The binder, a nanobody, covers a patch of short strands and adjoining loops on a LytTR family DNA-binding domain-containing protein from Bacilli.

Target: MQDEIINNLKYCYDSIIKQKKYAKSLFKFSVNSTTYFIDINDILFIESSHIPHLLTLATVDSKYNFYGKISDIDKDYENLYKISRSCLVNPQNIKKIEFNKREIYLKENFVKKFSLSKSKFLKAYQP

Starting nanobody: EVQLVESGGGLVRAGGSLRLSCAASLRTSSGSDYVVGWFRQDPGKEREFVAAIFWGRDITSYPDSVKGRFTISKDNARNAVYLQMNNLKPEDTAVYYCAVFLLGGLVRGDYDYWGQGTQVTVSS

This is the structural model for those sequences.
């Protein structure tokens, strides 16, 4: 009886942790009354568009436009890394970094410039 | 699919006014929201943001270089956007482009749509 109670509590705790881990893997944004949930593992980059506060999110096979600020997303999502004032990347999807050119090469042949102030962190980055 | 046609460009003296029009043929899913923007470009340079309107919110945005002189507006009935350009300066000379940016999830391939451009020339 006591062992059964302990096993049930462990199962409940494991289920809660699994749900929290899954929720942390999602990027969330809204357009009007529609909320989108994007797997962060699929995110290559989020960047400012030509229009202020209009952001573009790219995955391996899709793109999304929405209203937002890079700085707000940087604060809210620690698994997305801000490489410049205008761009966040998912470090998981970096293929290579060319420091002389200040370029990050992502999956699907995307190339993004990073600010000079980020060079020290990027040189220390170890997957 | 979106088709964009600009009109209203031309030659005008410094201090004058022009009104550009952008007519859109929107063949996207019903209920889509979007942002319409005006951009301008000198040959060999990147396009410069000039004005935008968020269609569903009636929110407008302008860079400092044109704020107070340019006004973007929309006409829902005609599915058109206008750029009123007042107090024009020689440095406003450029090809002006209308663009549409669909909000939310995009159809694979095309993420924004651009018109062919209309020339604006401001003589001193």
């Amino acid at each position: 009886m006591q062992d059964e109670i302990i096993n049930n509590l462990k199962y409940c705790y494991d289920s809660i942790i699994k749900q929290k881990k899954y929720a942390k893997s999602l990027f969330k944004f809204s357009v009007n009354s529609t909320t989108y949930f994007i797997d962060i593992n699929d995110i290559l980059f989020i960047e400012s568009s030509h229009i202020p506060h209009l952001l573009t999110l790219a995955t391996v096979d899709s793109k999304y436009n929405f209203y937002g600020k890079i700085s707000d997303i940087d604060k809210d999502y620690e698994n997305l890394y801000k490489i410049s004032r205008s761009c966040l990347v998912n470090p998981q999807n970096i293929k290579k970094i060319e420091f002389n050119k200040r370029e990050i090469y992502l999956k699907e042949n995307f190339v993004k410039k990073f600010s000079l102030s980020k060079s020290k962190f990027l040189k220390a980055y170890q997957p | 699919e979106v088709q964009l046609v600009e009109s209203g460009g031309g030659l005008v003296r410094a201090g004058g006014s022009l009104r550009l029009s952008c007519a859109a043929s929107l063949r996207t899913s019903s209920g889509s929201d979007y942002v319409v923007g005006w951009f301008r470009q000198d040959p060999g340079k990147e396009r410069e943001f000039v004005a935008a309107i968020f269609w569903g919110r009636d929110i407008t945005s302008y860079p400092d270089s044109v704020k107070g002189r340019f006004t973007i507006s929309k006409d829902n009935a005609r599915n058109a956007v206008y750029l009123q350009m007042n107090n024009l300066k020689p440095e406003d000379t450029a090809v002006y482009y209308c663009a549409v940016f669909l909000l939310g999830g995009l159809v694979r391939g095309d993420y924004d749509y651009w018109g062919q451009g209309t020339q604006v020339t401001v003589s001193s």

Residues are numbered sequentially along each chain, not by an antibody scheme. The patch includes the target's loop around Ile51, its strand from Lys63 to Tyr67, and nearby Val31 and Asn32. All structures and binding outcomes here are computed, not measured. Each variant is compared with its parent, the best design up to that point.

## Variant 1: D33V and G104D

Next to the parent, the D33V/G104D variant is predicted to bind far worse. In the parent, CDR1 Asp33 hydrogen-bonds to target Asn32, and CDR3 Gly104 pairs its backbone with that of target Asn65. The variant has no reliable pose, and the two effects cannot be separated.

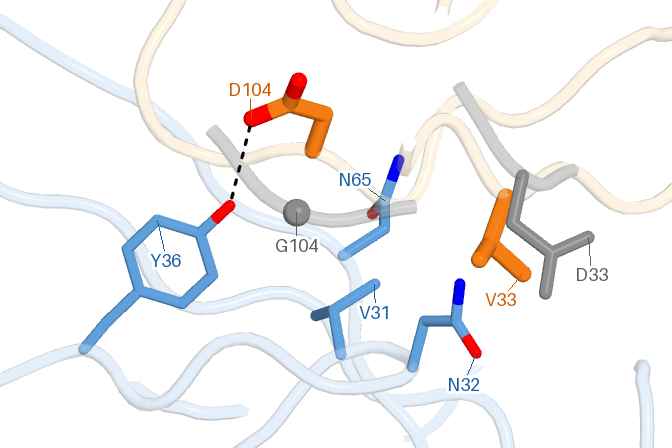
D33V and G104D near target Val31, Asn32, Tyr36 and Asn65, with old side chains gray, new ones orange and target residues blue. Here and below, any dashes link polar atoms that lie close in one sampled model; the text follows the consensus of the predictions, so the two can differ.

## Variant 2: L102K and Y111L

With L102K and Y111L present in CDR3, the binder's grip is expected to stay about the same. Lys102 keeps the hydrogen bond to target Asn65, a backbone interaction that needs no particular side chain. Leu111 touches target Lys63, as tyrosine did, and also Tyr64 and Asn65, while binder Arg57 leaves target Tyr67. Neither substitution is retained.

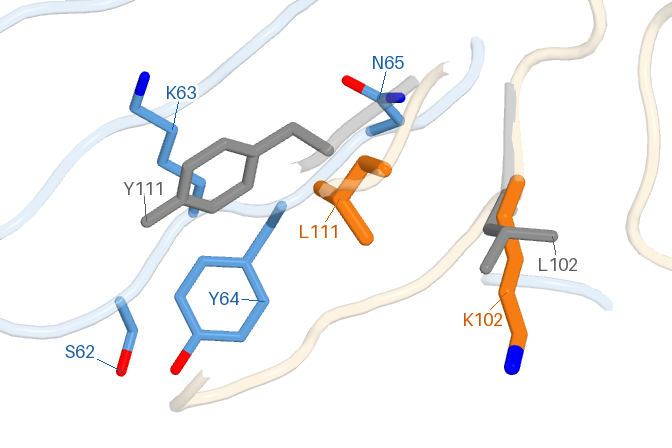
L102K and Y111L beside target Lys63, Tyr64 and Asn65.

## Variant 3: G104E

Following G104E, the binder is predicted to bind far more weakly. No dependable pose replaces the one in which Gly104 bonds to target Asn65. Glycine probably suits this close backbone approach, where a charged side chain would be hard to accommodate.

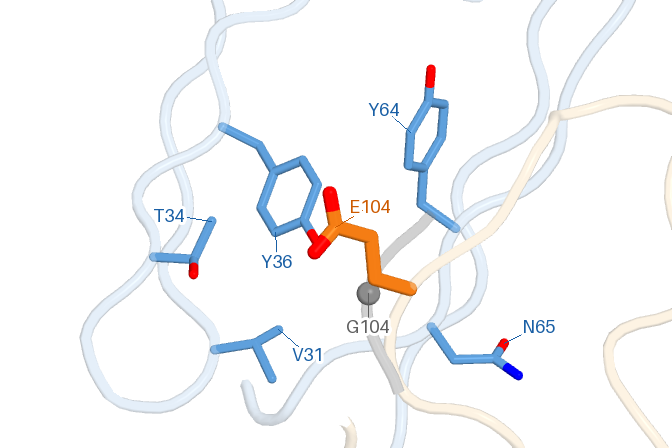
G104E laid onto the parent's pose, near target Val31, Tyr36 and Asn65.

## Variant 4: D33W and L106S

Relative to the parent, the D33W/L106S variant binds worse in the model. Trp33 trades the hydrogen bond to target Asn32 for packing against Val31 and Asn32. In CDR3, Ser106 only grazes target Ser62 and Lys63, losing leucine's backbone pairing with Lys63. Binder Arg57 also leaves target Tyr67. Either substitution could be responsible.

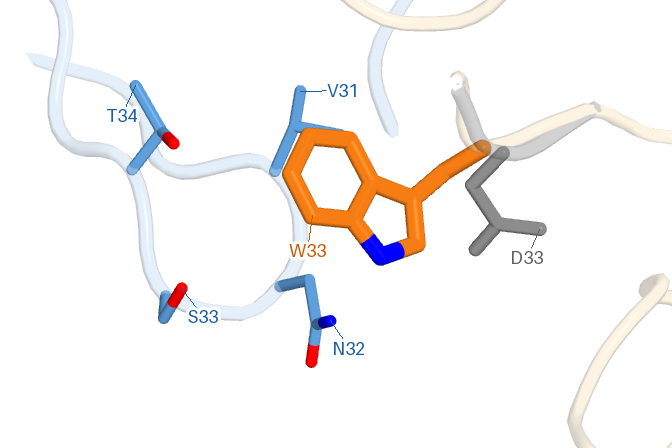
D33W beside target Val31 and Asn32.

## Variant 5: S61G

Once S61G is introduced, the binder's hold is predicted to loosen sharply. Ser61 in CDR2 only brushes target Pro52, yet the glycine variant finds no reliable pose. So light a contact does not explain the result, although glycine may leave this part of the nanobody too flexible.

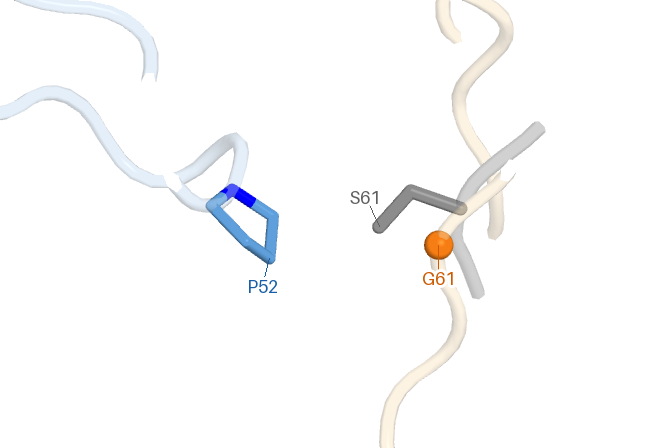
S61G near target Pro52.

## Variant 6: G56N and F101Y

Following G56N and F101Y, the binder is predicted to bind more strongly. In CDR2, Asn56 lightly touches target Asn32, where glycine made no lasting contact. In CDR3, Tyr101 preserves phenylalanine's packing against target Ile51 and Leu54, and binder Phe54 now reaches target Leu54 too. Fuller coverage of these hydrophobic residues may help, but neither substitution can be credited alone. Both are carried forward.

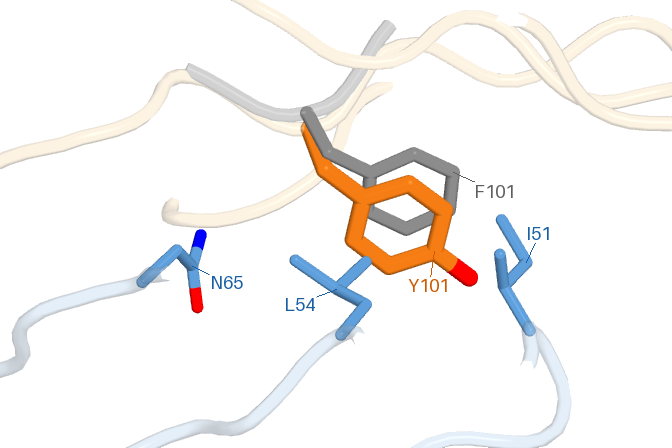
F101Y with target Ile51, Leu54 and Asn65.

## Variant 7: S32T

Beside its new parent, the S32T variant is predicted to bind about equally well. Ser32 in CDR1 grazes target Asn32, and threonine makes no steady contact, suggesting that this touch contributes little. Serine stays.

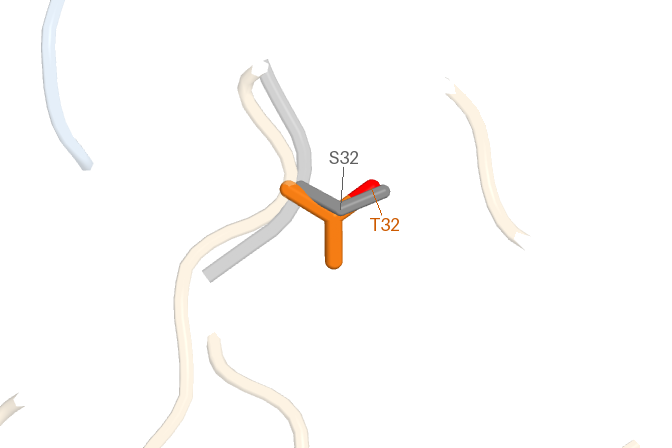
S32T, with no target residue close enough to be drawn.

## Variant 8: D33E

With D33E in place, the binder's hold is expected to loosen. Asp33 rests against target Asn32 in this parent, whereas the longer glutamate hydrogen-bonds to both Asn32 and Tyr67. Binder Tyr101 and Leu103 also gain contacts, but binder Phe54 loses target Leu54. The added bonds may not repay that disturbance to the packing.

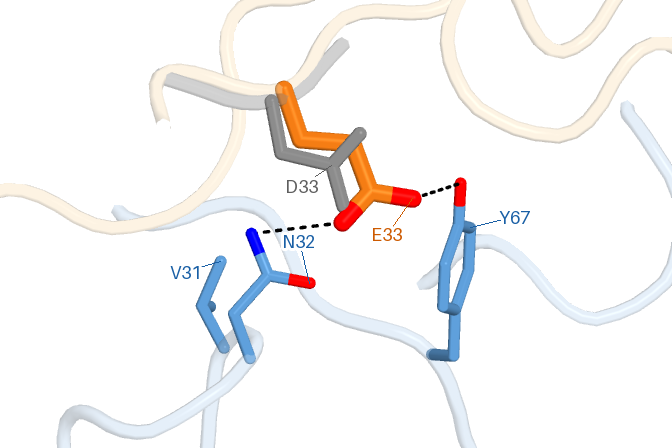
D33E with target Val31, Asn32 and Tyr67.

## Variant 9: V107S

After V107S, the binder is predicted to bind more strongly. Val107 in CDR3 only skims target Asp61 and Ser62, and serine has no persistent contact, so contacts do not explain the gain. A small polar residue may simply suit this edge of the interface better than a hydrophobic one. V107S joins the parent.

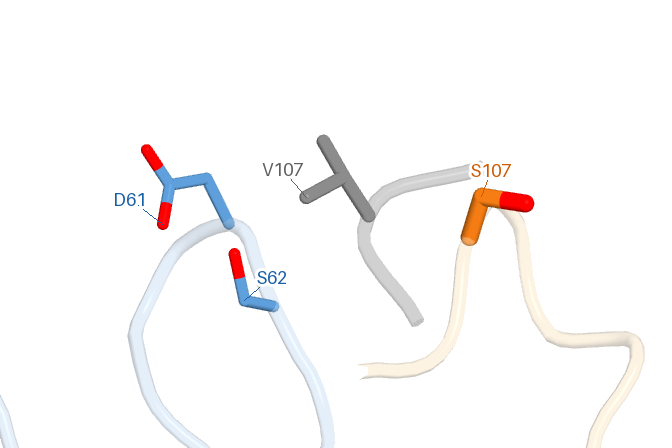
V107S near target Asp61 and Ser62.

## Variant 10: L103I

Compared with the parent, the L103I variant binds far worse in the prediction. Ile103 in CDR3 keeps leucine's contacts with target Val31 and Asn65 and adds Tyr67. Despite gains elsewhere, binder Phe54 separates from target His53 and Leu54, and binder Asn56 loses the hydrogen bond it makes to target Asn32 in this parent. Isoleucine branches closer to the backbone, which may change how the binder sits.

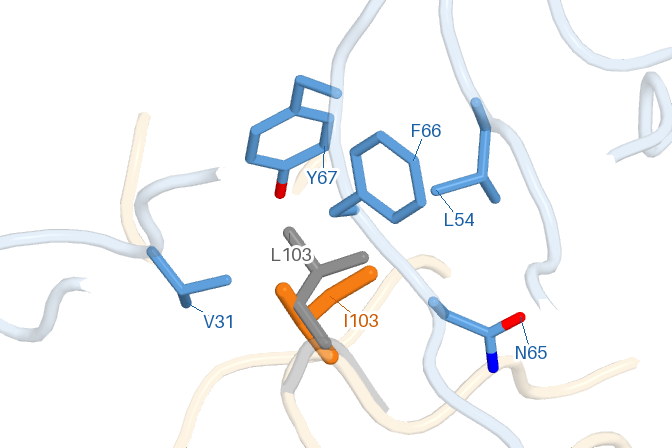
L103I among target Val31, Leu54, Asn65 and Tyr67.

## Variant 11: I59D and G104Y

When I59D and G104Y are present, the predicted hold weakens greatly. In CDR2, Asp59 gives up isoleucine's contact with target Tyr67. Tyr104 loses the backbone bond to target Asn65 and merely brushes Tyr36. Binder Phe54 and Asn56 lose the same contacts as with L103I. Both the new charge and the bulky ring are plausible causes.

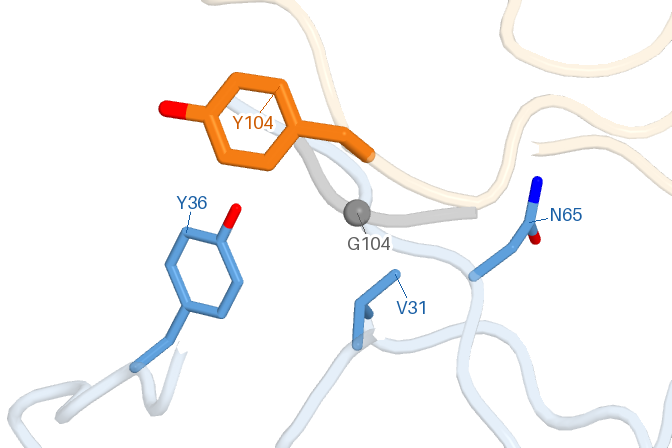
G104Y near target Val31, Tyr36 and Asn65.

## Variant 12: Y111F

Following Y111F, the binder is computed to bind far more weakly. Tyr111 lies against target Lys63, but Phe111 moves to target Ile51, which binder Val35 and Tyr101 no longer touch. Binder Leu102 loses its backbone bond to target Asn65, although other hydrogen bonds form along that strand. Leucine was tolerated here alongside L102K, so this rearrangement seems a likelier cause than a strict need for the hydroxyl.

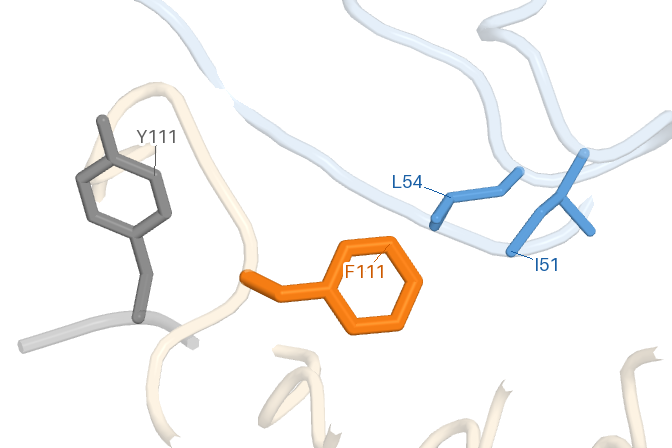
Y111F near target Ile51 and Leu54, with the parent laid onto the variant's pose.

## Variant 13: A52S

Next to the parent, the A52S variant is predicted to bind better. Ala52 in CDR2 sits against target Ile51, while serine only grazes Ile51 and Pro52, and binder Phe54 also loses its Ile51 contact. These lighter contacts do not account for the improvement. A52S is carried forward.

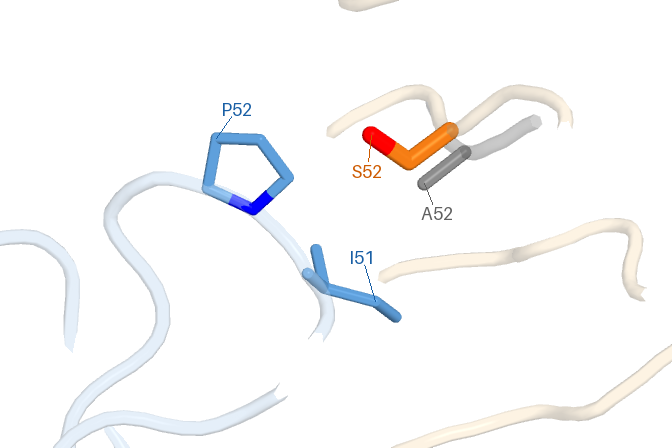
A52S beside target Ile51 and Pro52.

## Variant 14: S52D

With S52D present, the binder's hold is expected to loosen greatly. Aspartate touches target Ile51 and Pro52 as lightly as serine does, but the pose shifts. New hydrogen bonds form, while framework Phe39 leaves target Ile51 and binder Gly31 loses its backbone bond to target Asn32. This nonpolar spot appears to accept a small neutral residue but not a charge.

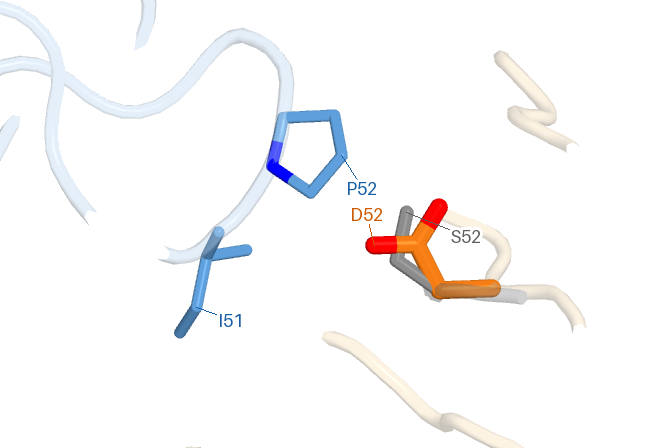
S52D beside target Ile51 and Pro52.

## Variant 15: G104P

After G104P, the binder is predicted to bind more weakly. Proline keeps the backbone bond to target Asn65 and adds packing against target Phe29, Val31 and Tyr36. However, binder Leu106 no longer pairs with target Lys63, and binder Gly31 and Asp33 lose contacts with target Asn32. The rigid ring probably distorts CDR3, consistent with this position needing glycine's small size and flexibility.

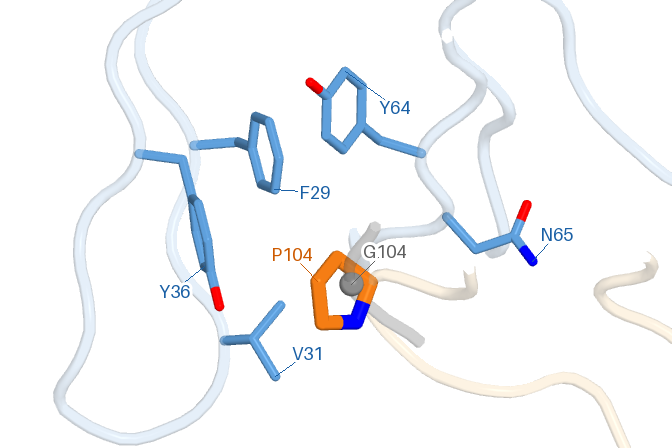
G104P with target Phe29, Val31, Tyr36 and Asn65.

## Variant 16: N56I

Against the parent, the N56I variant is predicted to bind about equally well. Isoleucine still rests against target Asn32 but cannot make asparagine's hydrogen bond, and binder Asp33 loses its contact with Asn32. That bond therefore appears dispensable. Asn56 stays.

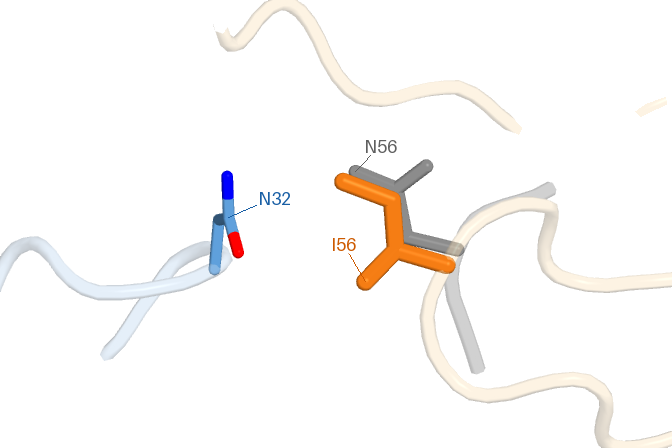
N56I beside target Asn32.

## What the predictions favor

The best design combines A52S, G56N, F101Y and V107S. It has a confidently modelled interface and is predicted to bind far better than the starting nanobody.

Final nanobody: EVQLVESGGGLVRAGGSLRLSCAASLRTSSGSDYVVGWFRQDPGKEREFVASIFWNRDITSYPDSVKGRFTISKDNARNAVYLQMNNLKPEDTAVYYCAVYLLGGLSRGDYDYWGQGTQVTVSS

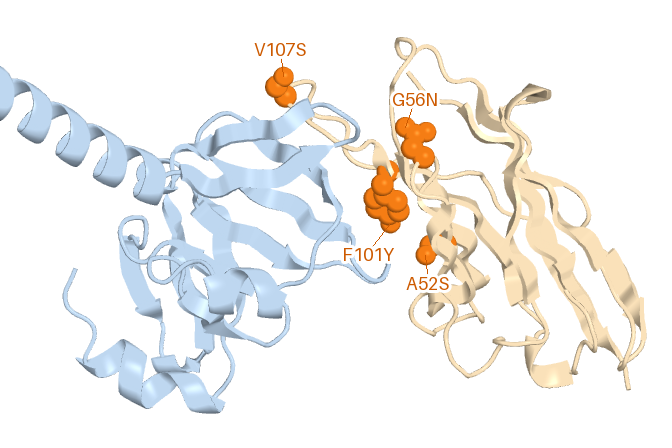
The final complex, with the target pale blue, the binder pale orange and side chains that differ from the start as orange spheres.

The predictions favor a CDR3 that lies closely along the target's strand, with binder Leu102 and Gly104 bonding through their backbones to Asn65, and Leu106 to Lys63. Glycine is preferred at position 104, leucine over isoleucine at 103, and tyrosine over phenylalanine at 111.

They also favor hydrophobic and aromatic cover for the adjoining surface. Binder Val35, Phe39, Phe49 and Tyr101 surround target Ile51, while binder Phe54, Arg57 and Ile59 meet target Tyr67. Serine is the preferred residue among those tried at binder positions 52, 61 and 107. Near target Asn32, aspartate is favored at binder position 33, and either asparagine or isoleucine serves at 56.

The changes to avoid are a side chain at 104, a negative charge at 52, glycine at 61, and substitutions that add local contacts while unsettling the existing packing or backbone pairing.